# Single substitutions in a nanobody against a PilZ protein

An arginine projecting from a target strand distinguished this site. In the starting model it formed salt bridges with acidic binder side chains, near a target tryptophan and a glutamate-bearing loop. The target was the type IV pilus assembly protein PilZ from Gammaproteobacteria, or possibly one domain of it, and the binder was a nanobody (VHH).

Target sequence: MEKRIYPRVAAHLPVVVTNEEGVRLKVLAIDTSSDGFSIQCSILQRNLMTPGGCYIRNGRPVELNAWLDLPHAGDRPLQVKARCNVEFSRRIARDRCEIGMRYKDLEGDGYENLIRFIENRLASNEVAMSSL

Starting nanobody sequence: QVQLQESGGGLVQAGGSLRLSCTTSGFTISDNDMSWFRQAPGEEREFVGEINTFFRRIHYADSVKGRFTISRDNAKNTFYLQMNSLKTEDTAVYYCARLRFGSVGGDPADYDPWGQGTQVTVSS

Backbone model:
């Protein structure tokens, strides 16, 4: 299949992110696309992923592993295991940070699962008007 | 059907060593985060250690750090616990378990499946 660019769709998905030290954090994804997703988290959680907002370490993006459970009308959620690079990490409120991630690699059927989720959200007319 | 089976338990004198094995036919151990727990009589299951597969990090409970070593053999699809310098307080049933997708871990409820357990008894 040809890889296509899909718009970001609004989401409120629990995600488990693992940092390079193997620490797992439960965070909330606020959107997703075919290329990545954004999370919101506390400053404490931000510092476990990108201390002080620094998302470049030794000349490379900080790497995170992400486990996403995507809602599906079937019996089980669509699962996505992804290797991600952090694209940005910024404070947006007193104790709220936003971290943007780009997928480097998706295990198994991860890409197909992700696209199915996005297509279902677009078909249901629940897509946020944030495809800018 | 996904199942885990522990083996290698037994009776050993304090200061001794044992190696526990955990096998499965239902999934690939190297694709999963795997943990060891233990349960003494009348106690809740206690975290012993885990391997984070993606980053190849191993974490241990403080009570076993430096004495126990977690490893795996991907060719044999087997997960190990090497226990050295055993103490009487290490006496317990030992379980291996797989972390549920999307779980943080540490809590027994975050794991499925569990093995049946293997008894380790450390005599003084």
């Amino acid at each position: 299949m040809e890889k296509r660019i899909y718009p970001r769709v609004a989401a409120h998905l629990p995600v488990v992110v693992t940092n390079e030290e193997g620490v797992r954090l439960k965070v909330l994804a606020i959107d997703t696309s075919s290329d990545g997703f954004s999370i919101q988290c506390s400053i404490l959680q931000r510092n476990l992923m990108t201390p002080g907002g620094c998302y470049i370490r030794n000349g490379r993006p900080v790497e995170l592993n992400a486990w996403l459970d995507l809602p599906h009308a079937g019996d089980r959620p669509l699962q996505v295991k992804a290797r991600c690079n952090v694209e940005f990490s910024r404070r947006i409120a007193r104790d709220r940070c936003e971290i943007g991630m780009r997928y480097k690699d998706l295990e198994g059927d991860g890409y197909e699962n992700l696209i199915r989720f996005i297509e279902n959200r677009l078909a249901s007319n629940e897509v946020a008007m944030s495809s800018l | 059907q996904v199942q885990l089976q522990e083996s290698g338990g037994g009776l050993v004198q304090a200061g001794g060593s044992l190696r526990l094995s955990c096998t499965t036919s239902g999934f690939t151990i190297s694709d999963n985060d795997m943990s060891w727990f233990r349960q003494a009589p009348g106690e809740e299951r206690e975290f012993v250690g885990e391997i984070n597969t993606f980053f190849r990090r191993i974490h241990y409970a403080d009570s076993v750090k430096g004495r126990f070593t977690i490893s795996r053999d991907n060719a044999k699809n087997t997960f190990y616990l090497q226990m050295n310098s055993l103490k009487t307080e290490d006496t317990a049933v030992y379980y291996c378990a797989r972390l549920r997708f999307g779980s943080v871990g540490g809590d027994p409820a975050d794991y499925d499946p569990w093995g049946q357990g293997t008894q380790v008894t450390v005599s003084s």

All structures and binding changes described here were computational predictions, not experimental observations. Residues were numbered sequentially along each chain rather than by an antibody convention. Each mutant carried one binder substitution and was compared with the parent sequence, meaning the best design at that point.

(1) F101N replaced a CDR3 phenylalanine that lay against target Trp67, Leu68, Asp69, Gln79 and Lys81. The substitution was predicted to impair binding, and Phe101 was kept. The mutant could not be placed reliably on the target. A small polar amide probably could not reproduce the broad nonpolar surface that the ring offered to this patch.

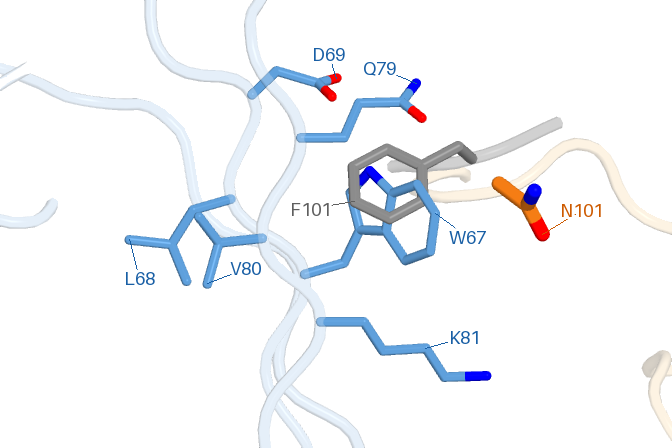
F101N is shown with target Trp67, Leu68, Asp69, Gln79, Val80 and Lys81, with the old side chain in gray, the new one in orange and target residues in blue. The close-ups each come from a single predicted structure, whose polar contacts are dashed; some don't hold up in repeat predictions, and the text doesn't count them.

(2) L99D put a carboxylate in place of a CDR3 leucine that rested on target Arg24 and Trp67. Predicted binding was impaired, leaving the parent sequence unchanged. No dependable bound arrangement emerged. Although aspartate can pair with arginine, binder Asp33 and Glu50 already did so, and the exchange likely sacrificed nonpolar contact for a surplus charge.

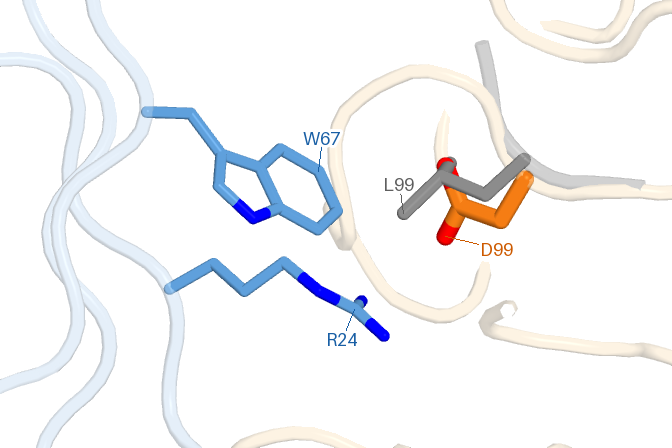
L99D is overlaid on the parent pose beside target Arg24 and Trp67.

(3) G105E added an acidic side chain to a CDR3 glycine that only grazed target Arg24. The mutant was predicted to bind more weakly and was set aside. Its contacts were uncertain. The loop may have needed the backbone freedom of glycine, or the surroundings of Arg24 may have had no room for another acid.

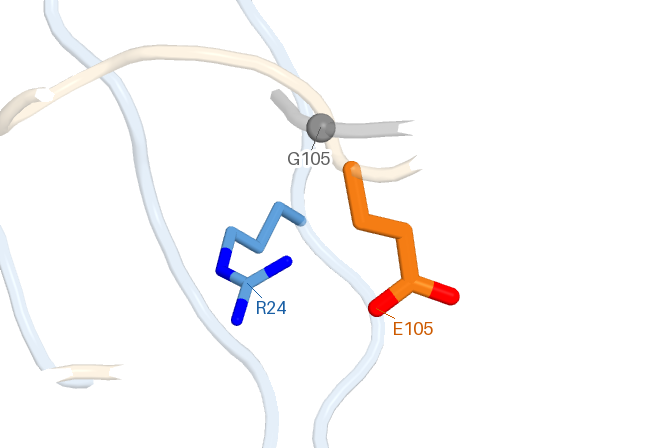
G105E is superimposed on the parent pose near target Arg24.

(4) D33W exchanged a CDR1 aspartate for tryptophan. The aspartate had formed a salt bridge with target Arg24 and touched target Trp67. The model predicted impaired binding, so Asp33 stayed. It gave no trustworthy placement for the mutant. Loss of the charge pair, crowding by the bulky indole, or both could have been responsible.

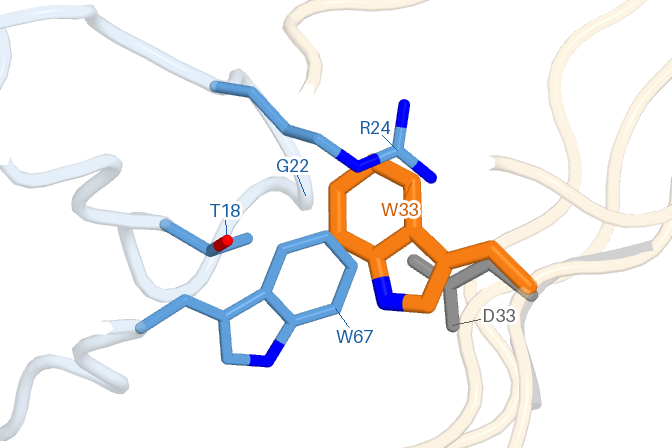
D33W is laid onto the parent pose with target Thr18, Gly22, Arg24 and Trp67.

(5) R100Y introduced tyrosine at a CDR3 arginine that made only marginal contact with target Trp67. This substitution was predicted to impair binding and was not carried forward. The bound geometry was unresolved, and the faint original contact did not explain the result. Arg100 might have helped to shape the loop between binder Leu99 and Phe101.

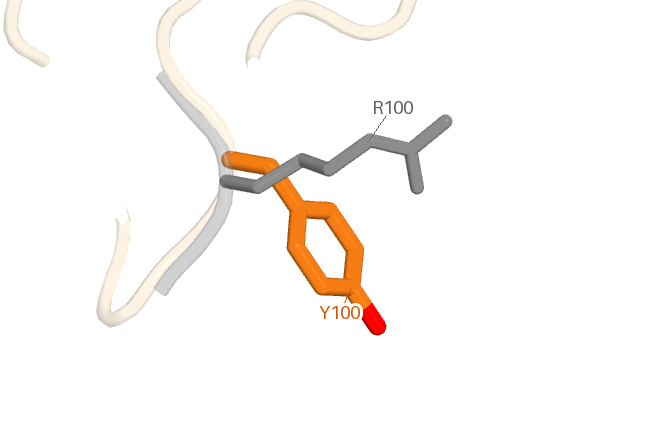
R100Y is shown in close-up, with no target residue near enough to be drawn.

(6) F101L placed an aliphatic side chain where the CDR3 ring met target Trp67, Leu68, Asp69, Gln79 and Lys81. Binding was predicted to weaken, and the parent sequence was retained. No new contacts could be assigned with confidence. Since both leucine and asparagine fell short of phenylalanine, hydrophobicity alone seemed insufficient here, and the size or flatness of the ring probably mattered.

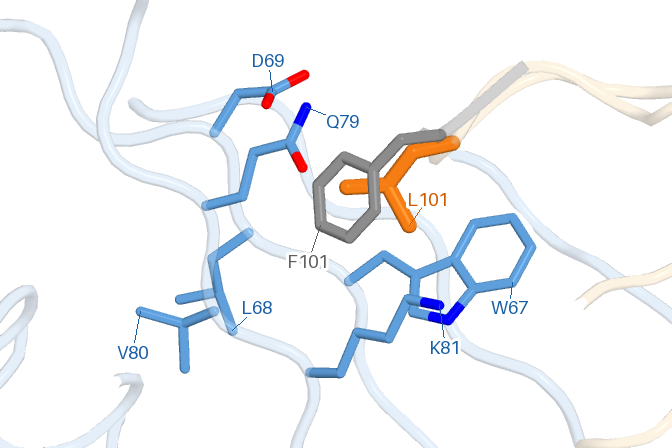
F101L is overlaid on the parent pose among target Trp67, Leu68, Asp69, Gln79, Val80 and Lys81.

(7) S103M lengthened a CDR3 residue that lightly brushed target Val16, Arg24 and Trp67. The change impaired predicted binding, and Ser103 remained. The model did not settle on a reliable complex. Methionine might in principle have suited the nearby valine and tryptophan, but its length may have been hard to accommodate without shifting the loop.

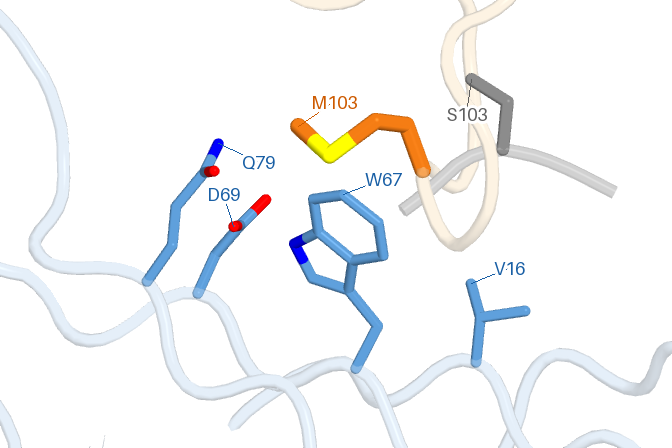
S103M is shown with target Val16, Trp67, Asp69 and Gln79.

(8) N52Q extended by one methylene a CDR2 asparagine that lay against target Gly22. It was predicted to improve binding greatly, and the mutant became the parent sequence. Gln52 kept the contact with Gly22, formed a hydrogen bond to its backbone and also reached target Arg24. Elsewhere, binder Phe54 gained contact with target Leu64 and binder Val104 with target Val16, while binder Phe55 lost contact with target Thr18. The extra length probably brought the same amide chemistry within reach of a backbone group that asparagine could not engage.

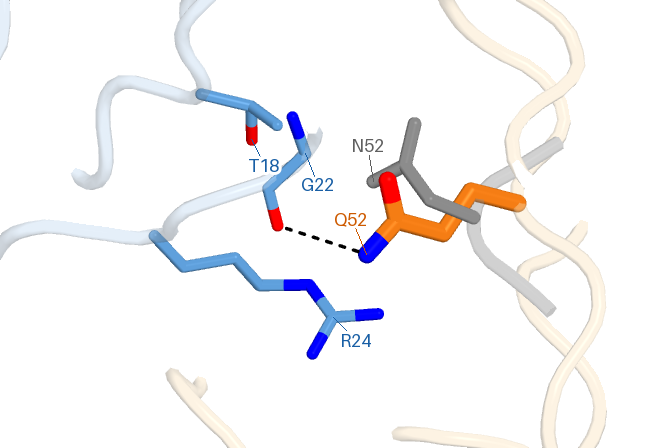
N52Q is shown beside target Thr18, Gly22 and Arg24.

(9) F55R placed a positive charge at a CDR2 phenylalanine that, in the new parent sequence, contacted target Asn19, Glu20, Glu63 and Leu64. Predicted binding improved, and Arg55 was carried forward with Gln52. The arginine still lay against Glu20 and formed a salt bridge with Glu63, although it no longer touched Asn19 or Leu64. In this acidic neighbourhood, a complementary charge appeared to be worth more than the wider contact of the ring.

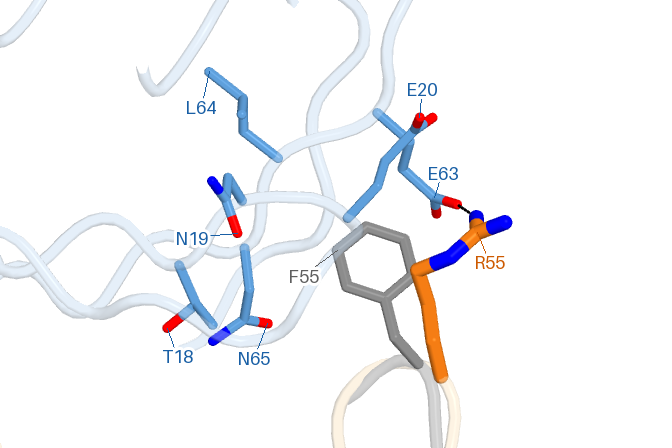
F55R is shown with target Thr18, Asn19, Glu20, Glu63, Leu64 and Asn65.

(10) H59R substituted arginine for a CDR2 histidine that hydrogen-bonded to the backbone of target Glu21 and rested on target Gly22. A large impairment of binding was predicted, and His59 was kept. The position of the mutant on the target was uncertain. Histidine had engaged the main chain rather than the charge of Glu21, so a longer, more flexible side chain probably lost a closely spaced fit that positive charge could not replace.

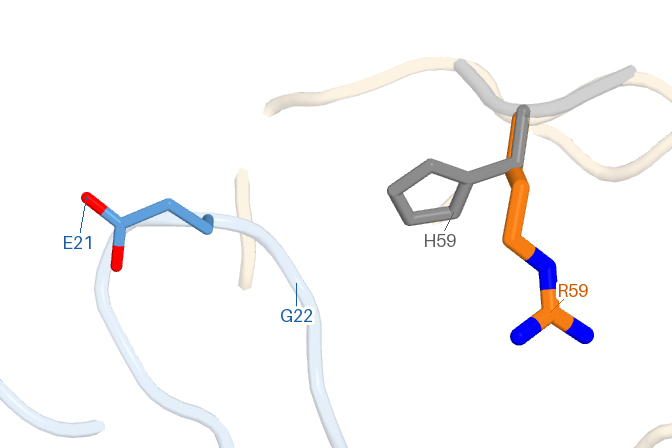
H59R is superimposed on the parent pose beside target Glu21 and Gly22.

(11) N32Y installed an aromatic ring at a CDR1 asparagine that scarcely reached target Lys81. Predicted binding was essentially unchanged, and the substitution was not adopted. Tyr32 made no persistent contact with the target, and binder Gln52 lost its contact with target Arg24. The position seemed peripheral enough to accept a larger residue without benefiting from it.

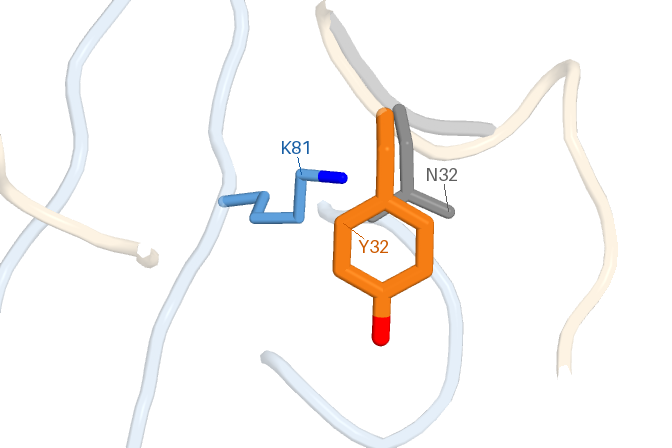
N32Y is shown near target Lys81.

(12) G102L added a branched side chain to a CDR3 glycine in glancing contact with target Val16, Lys26 and Trp67. The substitution was predicted to impair binding severely, and the parent sequence stood. No well-defined complex was obtained. Leucine may have crowded the target surface or restricted a turn that positioned the adjacent binder Phe101.

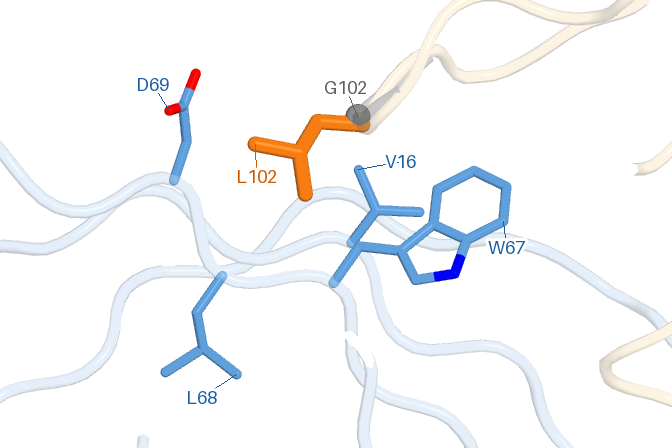
G102L is laid onto the parent pose with target Val16, Trp67, Leu68 and Asp69.

(13) R55E reversed the charge of the CDR2 arginine that touched target Glu20 and paired with target Glu63. Predicted binding fell sharply, so Arg55 was retained. Glu55 instead formed a salt bridge with target Arg24, hydrogen-bonded to target Thr18 and lay against Thr18 and Asn65. Binder Phe54 left target Thr18 and Glu63 for Lys81 and Ala82 and gained a backbone hydrogen bond with target Arg83, while binder Asp31 lost its backbone hydrogen bond with target Lys81. Repulsion from the target glutamates probably drove this rearrangement, and the new contacts apparently did not compensate. The order at position 55, arginine above phenylalanine above glutamate, was consistent with a preference based on charge.

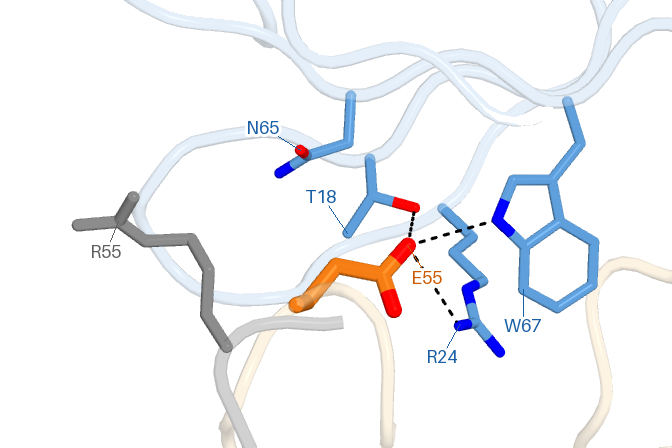
R55E is shown with target Thr18, Arg24, Asn65 and Trp67, with the parent binder laid onto the mutant pose.

(14) V104D introduced an acid at a CDR3 valine that contacted target Val16, Arg24 and Leu25 and shared a backbone hydrogen bond with Arg24. The mutant was predicted to bind far more weakly and was dropped. It could not be positioned with confidence. A carboxylate is costly to remove from water, and it likely disrupted the nonpolar packing, perhaps taking the backbone hydrogen bond with it.

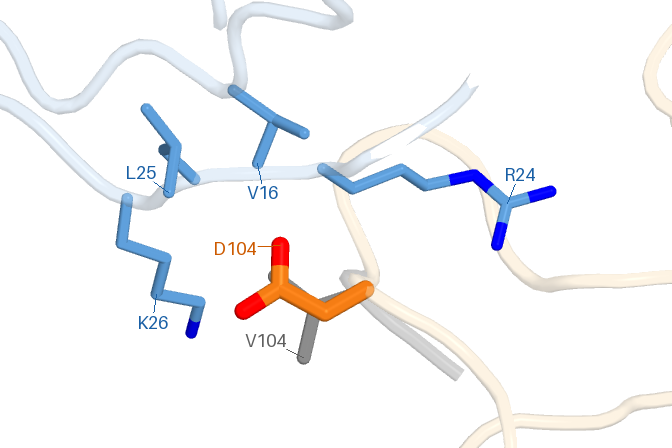
V104D is overlaid on the parent pose beside target Val16, Arg24, Leu25 and Lys26.

(15) G106F placed phenylalanine at a CDR3 glycine that had no sustained contact with the target. It was predicted to improve binding and entered the parent sequence. Phe106 also lacked sustained target contact, so the interface did not explain the gain. Stiffening of the loop or packing within the nanobody was possible but not demonstrated.

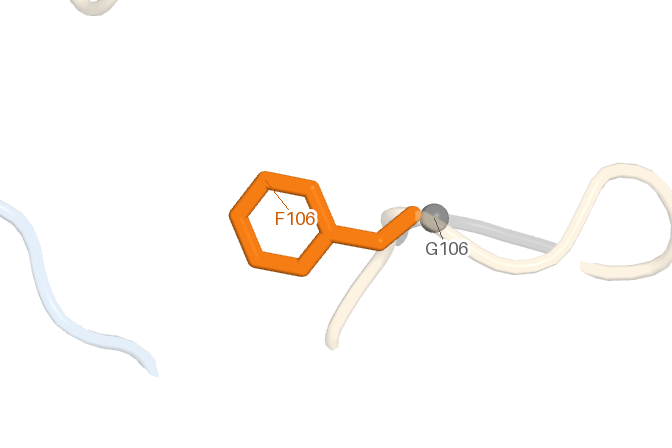
G106F is shown in close-up, with no target residue lying close enough to be drawn.

The best design overall combined N52Q, F55R and G106F. It was predicted to bind far better than the starting nanobody, and its interface was modelled with confidence.

Final nanobody sequence: QVQLQESGGGLVQAGGSLRLSCTTSGFTISDNDMSWFRQAPGEEREFVGEIQTFRRRIHYADSVKGRFTISRDNAKNTFYLQMNSLKTEDTAVYYCARLRFGSVGFDPADYDPWGQGTQVTVSS

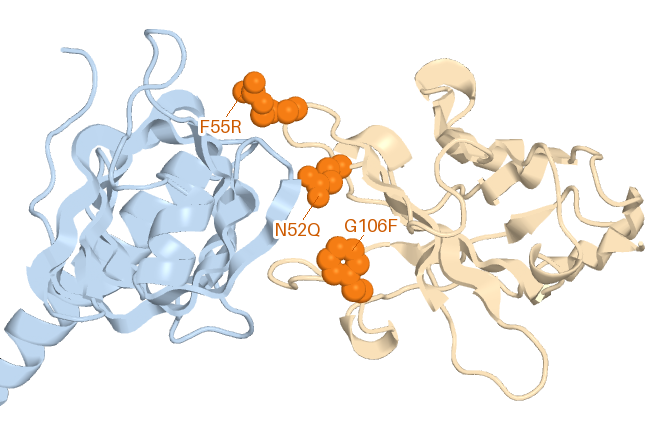
The whole final complex is shown with the target in pale blue, the binder in pale orange and the side chains introduced by N52Q, F55R and G106F as orange spheres.

Taken together, the predictions favored a binder that surrounded target Arg24 and Trp67 with both charged and nonpolar groups. Binder Asp33 and Glu50 supplied the salt bridges to Arg24, Leu99 and Val104 supplied aliphatic packing, and the aromatic ring of Phe101 covered the target patch from Trp67 to Lys81.

Along the target loop from Glu20 to Gly22, the favored side chains were those able to hydrogen-bond to the backbone: glutamine at binder position 52 and histidine at 59. Position 55 was best served by a positive residue facing target Glu63. Binder Arg57 bonded to the backbone of target Glu20, binder Phe54 lay across the neighbouring strands, and binder Asp31 shared a backbone hydrogen bond with target Lys81, although these positions, like Glu50, were never varied. Phenylalanine was preferred to glycine at binder position 106 for reasons that remained unclear.

The predictions argued against acids at binder positions 55, 99, 104 and 105, despite the proximity of target Arg24, and against tryptophan at 33, arginine at 59 or smaller nonaromatic residues at 101. They also favored keeping binder Arg100 and the small residues Gly102, Ser103 and Gly105, where light contact with the target did not mean that a position was free to change.